Biochemist: The starting design is an 88-residue minibinder against a VapC toxin family PIN domain ribonuclease from Burkholderiales.

Target: MTALPAFVIDTNWLLDLWVFDDPHAQPVRAALESGQLRWLATPAMRDEFLRVLGYPAVAKRLQALARTPLAVLAEFESRVEWAPVAPRAPVRCADPDDQCFIDLALQQRATLLSKDKAVLACRKRLQALGIAVQPHWP

Starting binder: MVDEGVRRFSRLVIEMLREHRETGRRVKLSEEFRRAKRELMRALRREPSDYYRGFVRFAAEELYRSGVISEEDYEELKRDLRRYGILD

How does it sit?

Structural biologist: Its first and third helices lie against a mostly helical patch. Helix 3 sets aromatic side chains on the surface around the target's Leu50, Gly54 and Pro69, while binder Arg21 and Glu62 form salt bridges with target Asp47 and Arg46, respectively. All structures and binding outcomes here are computational estimates, and none has been measured.

Biochemist: With that as the reference, what does Phe58 to Trp do in the binder?

Structural biologist: Phe58, on helix 3, rests against the target's Leu50, Leu70 and Leu73. With Trp, predicted binding is weaker. No reliable pose emerges, but the larger ring may fit poorly among those leucines.

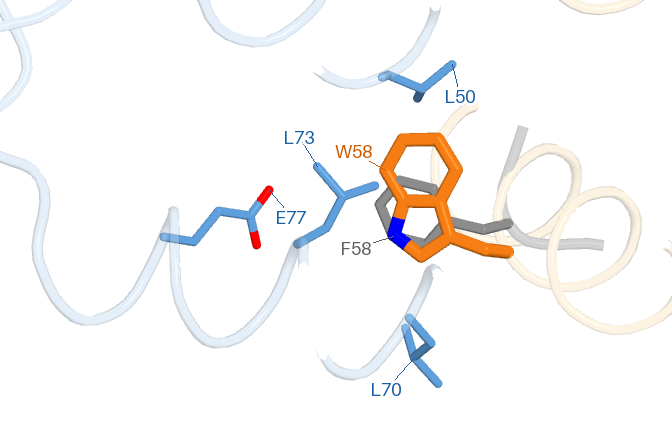
Phe58 to Trp, with the old side chain gray, the new one orange, and target Leu50, Leu70, Leu73 and Glu77 blue. Only one of the repeated predictions is pictured each time, with dashes for its possible hydrogen bonds; the discussion ignores those that don't recur across predictions.

Biochemist: And Tyr51 to Leu, on the same helix?

Structural biologist: Tyr51 hydrogen-bonds to the backbone of target Leu53 and contacts target Ala59, Leu62, Gln63 and Pro69. The modelled interface deteriorates. Leu lacks both the hydroxyl and the ring's reach, and either could matter.

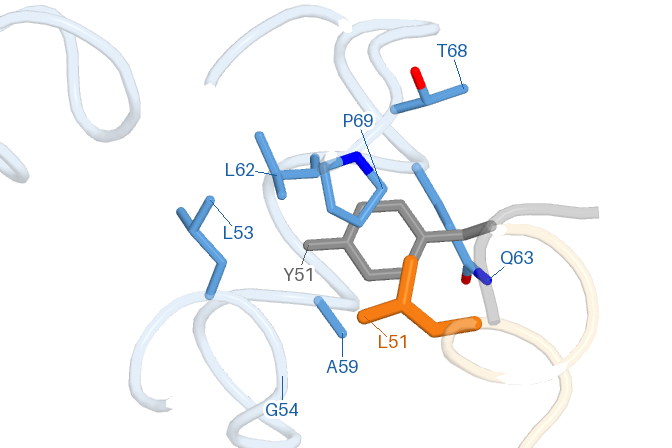
Tyr51 to Leu beside target Leu53, Ala59, Leu62, Gln63 and Pro69.

Biochemist: What about Arg7 to Val, in helix 1?

Structural biologist: Arg7 only grazes the target's Tyr55 and Pro56, yet the variant underperforms in silico. Such faint contacts don't explain the result.

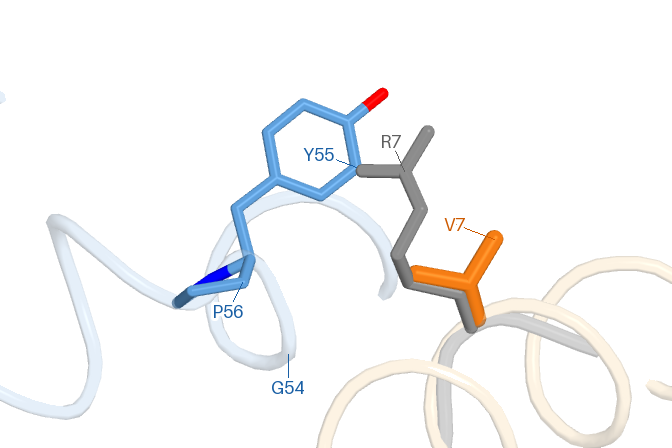
Arg7 to Val, overlaid on the reference pose near target Tyr55 and Pro56.

Biochemist: How does the binder's Gly54 to Ser fare?

Structural biologist: This helix 3 glycine just brushes target Pro69. The modelled interface improves, making this variant the reference. Ser54 lightly touches target Thr68 and Pro69, and binder Ser49 gains a hydrogen bond to target Gln63. Replacing a flexible glycine may steady the helix.

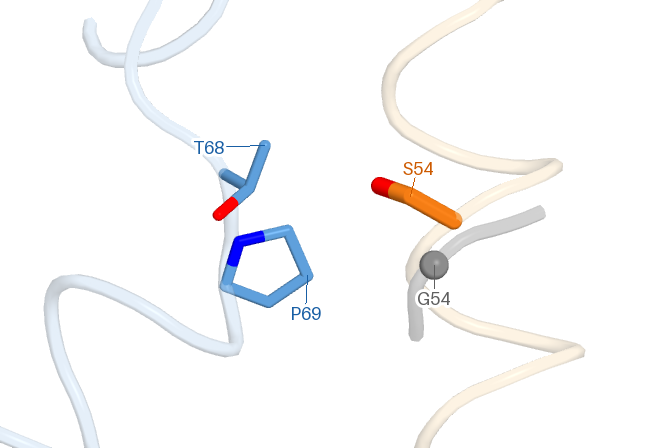
Binder Gly54 to Ser beside target Thr68 and Pro69.

Biochemist: Suppose Phe55 to Met comes with Glu62 to Ile.

Structural biologist: Both are on helix 3, where Phe55 covers target Leu50, Leu53, Gly54 and Pro69, and Glu62 pairs with target Arg46. Predicted binding is far weaker. Losing the ring, the charge or both could be responsible.

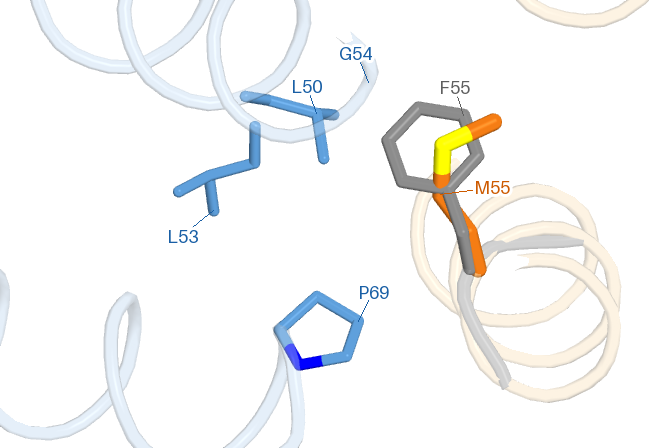
Phe55 to Met, superimposed on the reference pose by target Leu50, Leu53, Gly54 and Pro69.

Biochemist: And Ser49 to His with Tyr52 to Leu?

Structural biologist: Ser49, in a loop, makes that hydrogen bond to target Gln63, while Tyr52 on helix 3 lies over target Gly54 and Ala59. The pair underperforms in silico. Either contact may be disrupted, and the effects can't be separated.

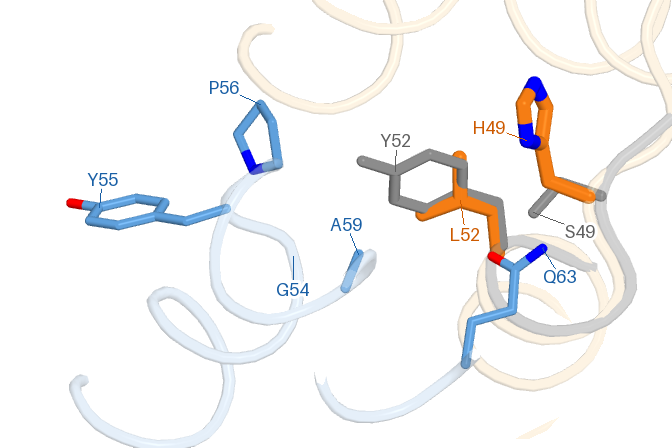
Ser49 to His and Tyr52 to Leu, overlaid on the reference pose near target Gly54, Ala59 and Gln63.

Biochemist: What happens with Tyr51 to Asn?

Structural biologist: In the reference, Tyr51 still bonds to the target's Leu53 backbone and nestles among the surrounding side chains. The modelled interface deteriorates sharply. Asn can form hydrogen bonds, but is probably too short and polar to fill this site.

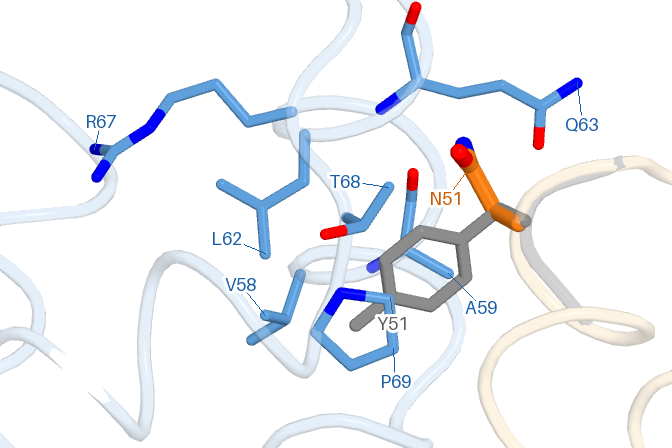
Tyr51 to Asn, placed on the reference pose among target Ala59, Leu62, Gln63 and Pro69.

Biochemist: How about Tyr52 to Glu plus Glu62 to Asp?

Structural biologist: Tyr52 covers target Gly54 and Ala59, and Glu62 reaches target Arg46. Together the substitutions make predicted binding much weaker. A charge may suit that small nonpolar patch poorly, and the shorter Asp may strain the salt bridge.

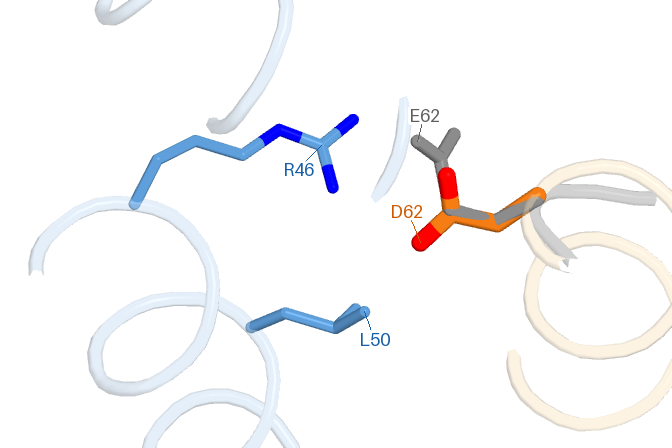
Glu62 to Asp, overlaid on the reference pose near target Arg46 and Leu50.

Biochemist: And Tyr52 to Gln alone?

Structural biologist: That isolates the ring over target Gly54 and Ala59. The variant underperforms by a wide margin in silico. Glycine leaves its backbone accessible, and a flat ring probably covers it better than a flexible polar chain does.

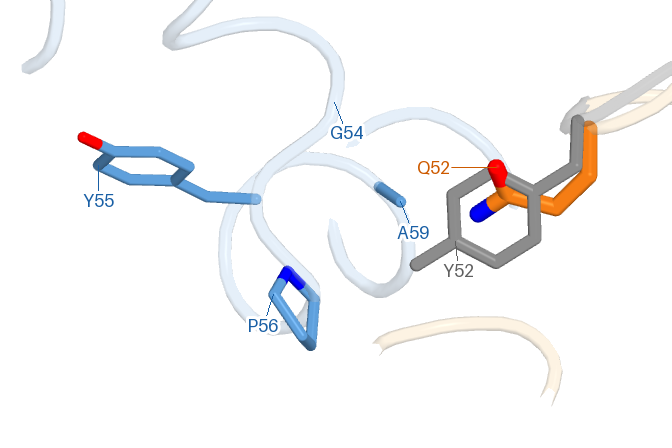
Tyr52 to Gln, superimposed on the reference pose by target Gly54 and Ala59.

Biochemist: What does Asp3 to Met do?

Structural biologist: Asp3, early in helix 1, leans on target Pro56. Predicted binding is weaker with Met. Asp often stabilizes a helix's amino-terminal end, which might matter more here than added hydrophobic surface.

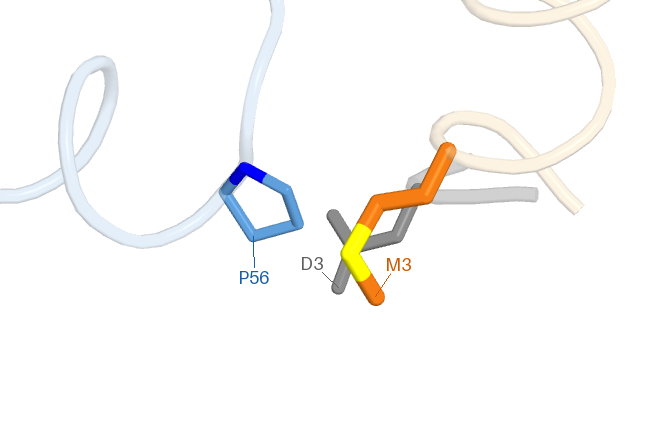
Asp3 to Met beside target Pro56.

Biochemist: And Ser54 to Val?

Structural biologist: Ser54 skims target Thr68 and Pro69. With Val, the modelled interface deteriorates. Since Ser ranks above both Gly and Val, the position may favor a small polar side chain over a branched one.

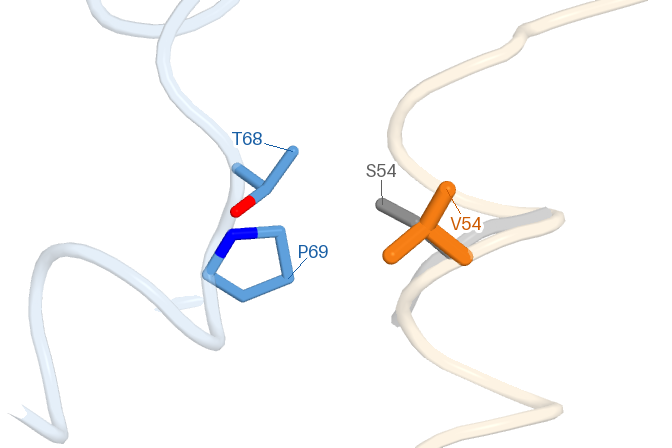
Ser54 to Val, placed on the reference pose near target Thr68 and Pro69.

Biochemist: What about Asp3 to Leu?

Structural biologist: Again the substitution replaces the contact with target Pro56, and predicted binding is far weaker. That fits a preference for Asp over hydrophobic residues, though the contacts don't say why Leu costs more than Met.

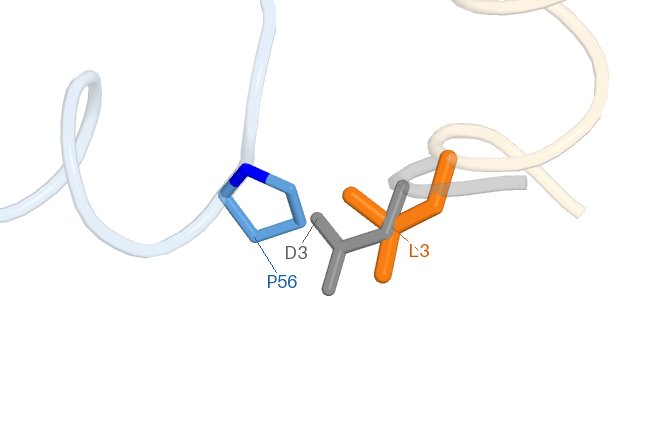
Asp3 to Leu next to target Pro56.

Biochemist: How does the binder's Ala59 to Phe do?

Structural biologist: This helix 3 alanine has no consistent contact with the target. The variant outperforms the reference in silico and replaces it. Phe59 reaches target Leu50, although binder Phe55 loses that contact and the Ser49 hydrogen bond disappears. The new hydrophobic packing plausibly outweighs those losses.

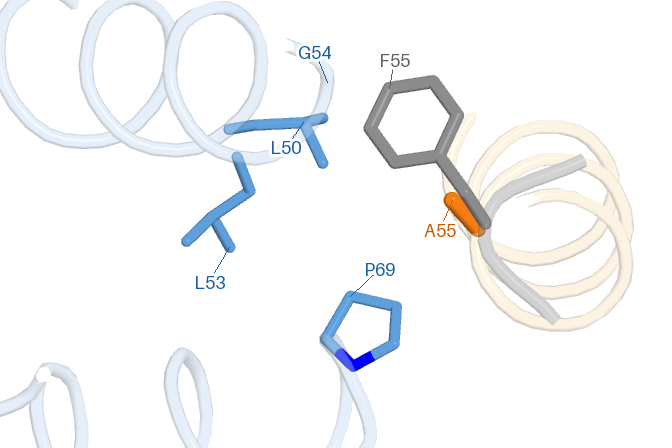
Phe55 to Ala, overlaid on the reference pose by target Leu50, Leu53, Gly54 and Pro69.



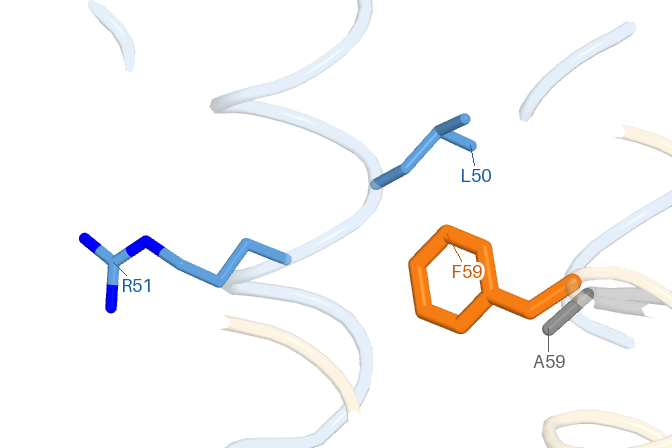
Binder Ala59 to Phe beside target Leu50 and Arg51.

Biochemist: And the variant just before that one, Phe55 to Ala, made while the binder still has Ala59?

Structural biologist: There Phe55 spans target Leu50, Leu53, Gly54 and Pro69. The modelled interface deteriorates greatly, probably because a methyl group leaves that surface uncovered, so this substitution isn't carried forward.

Biochemist: From the Phe59 reference, what about Asp3 to Trp with Tyr51 to Trp?

Structural biologist: Asp3 touches target Pro56, and Tyr51 retains its packing and its bond to target Leu53. Predicted binding is much weaker. Trp may be too bulky to stand in for Tyr, but both positions are sensitive on their own, so neither takes sole blame.

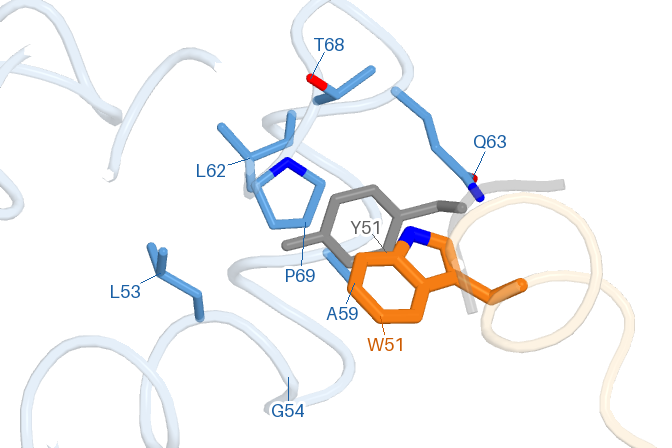
Tyr51 to Trp among target Leu53, Ala59, Leu62, Gln63 and Pro69.

Biochemist: And Arg7 to Asp?

Structural biologist: In this reference, Arg7 has no lasting partner on the target. Predicted binding is stronger, and the substitution is kept. Asp7 forms a salt bridge with target Arg51, so reversing the charge likely helps, even though binder Arg11 now sits near that same positive residue. Binder Tyr51 also picks up target Thr68, and binder Phe55 regains target Leu50.

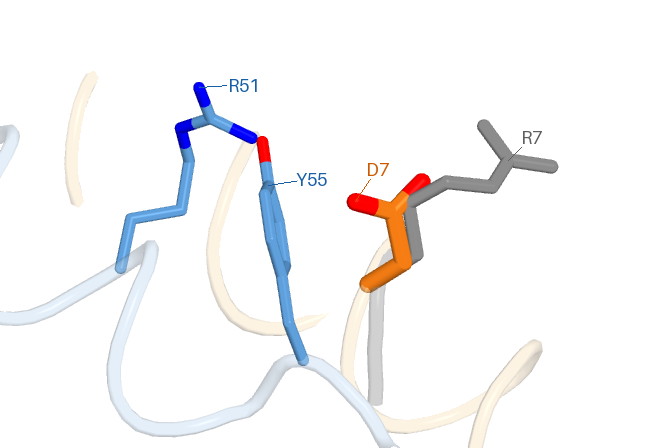
Arg7 to Asp near target Arg51 and Tyr55.

Biochemist: What comes of Arg38 to Glu with Phe59 to Leu?

Structural biologist: Arg38, on helix 2, makes no regular target contact, while Phe59 rests on target Leu50. The modelled interface improves, and both substitutions enter the reference. Leu59 keeps the Leu50 contact and Glu38 gains none. Binder Leu17 now meets target Asp47, while binder Tyr51 leaves target Thr68. Leu may fit more easily, or Glu may improve the binder's charge balance, but neither is isolated.

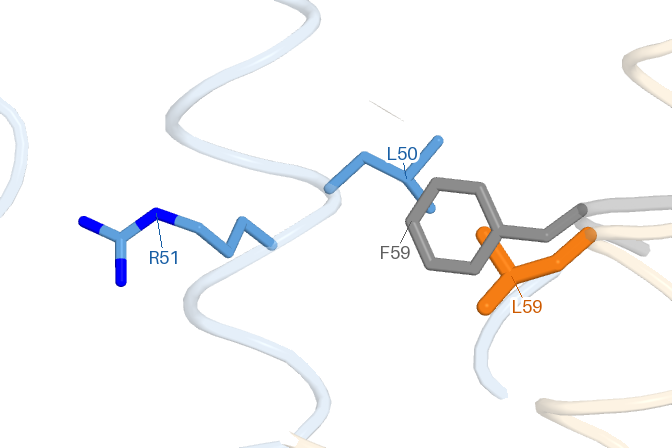
Phe59 to Leu beside target Leu50 and Arg51.

Biochemist: And Asp7 to Leu with Phe55 to Thr?

Structural biologist: Asp7 by now only grazes target Arg51 and Tyr55, whereas binder Phe55 covers target Leu50, Leu53, Gly54 and Pro69. The variant underperforms heavily in silico. Losing the ring could be enough, judging by Phe55 to Ala, though losing the acid may contribute.

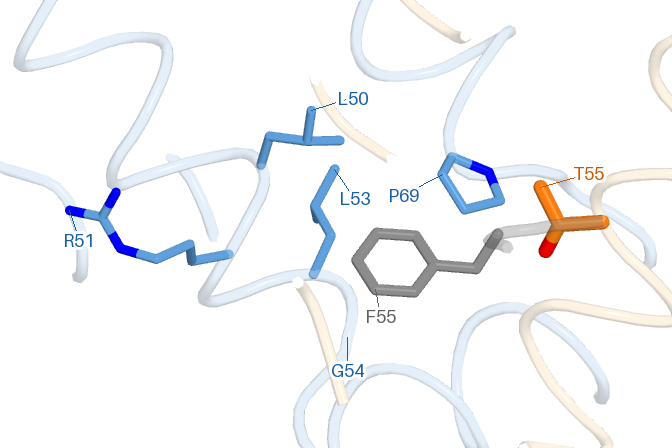
Phe55 to Thr near target Leu50, Leu53, Gly54 and Pro69.

Biochemist: What does Arg21 to Val do?

Structural biologist: Arg21, on helix 1, lies against target Pro43 and Ala44 and pairs with target Asp47. The modelled interface deteriorates severely. Val21 holds no stable contact, and binder Leu17 also loses Asp47. Arginine's length and charge probably secure this end of the helix.

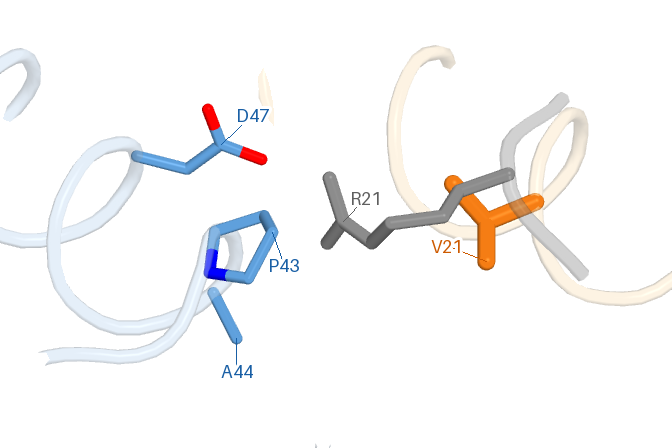
Arg21 to Val beside target Pro43, Ala44 and Asp47.

Biochemist: Which design ranks highest overall?

Structural biologist: The one carrying Arg7 to Asp, Arg38 to Glu, Gly54 to Ser and Ala59 to Leu. Its interface is confidently modelled, and its predicted binding is far stronger than the starting design's.

Its sequence: MVDEGVDRFSRLVIEMLREHRETGRRVKLSEEFRRAKEELMRALRREPSDYYRSFVRFLAEELYRSGVISEEDYEELKRDLRRYGILD

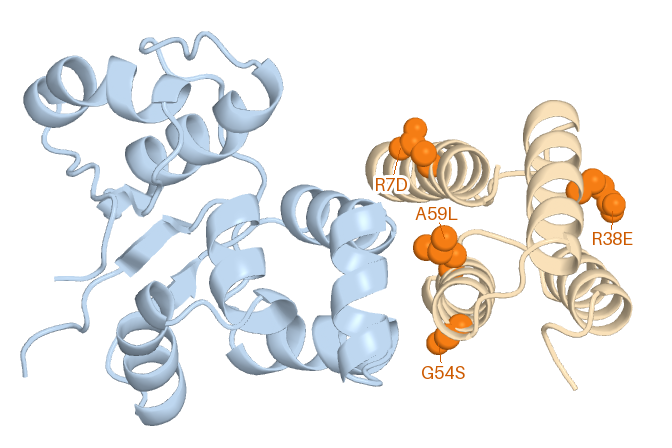
The final complex, with the target pale blue, the binder pale orange and side chains that differ from the start as orange spheres.

Biochemist: So what does this target want from a binder?

Structural biologist: The predictions favor an aromatic face on the binder's helix 3: Tyr51 bonding to the target's Leu53 backbone, Tyr52 over target Gly54, and Phe55 and Phe58 against the target's leucines. They also favor a small polar residue at binder position 54 and a hydrophobic one at 59 long enough to reach target Leu50.

Around that core they favor complementary charges: binder Arg21 for target Asp47 and, more tentatively, binder Asp7 near target Arg51, whose salt bridge doesn't persist. Binder Glu62 pairs with target Arg46, but is never changed alone. On the binder, the changes to avoid are shrinking the rings at 51, 52 and 55, enlarging Phe58 to Trp, shortening Arg21, and putting hydrophobic residues at positions 3 and 7.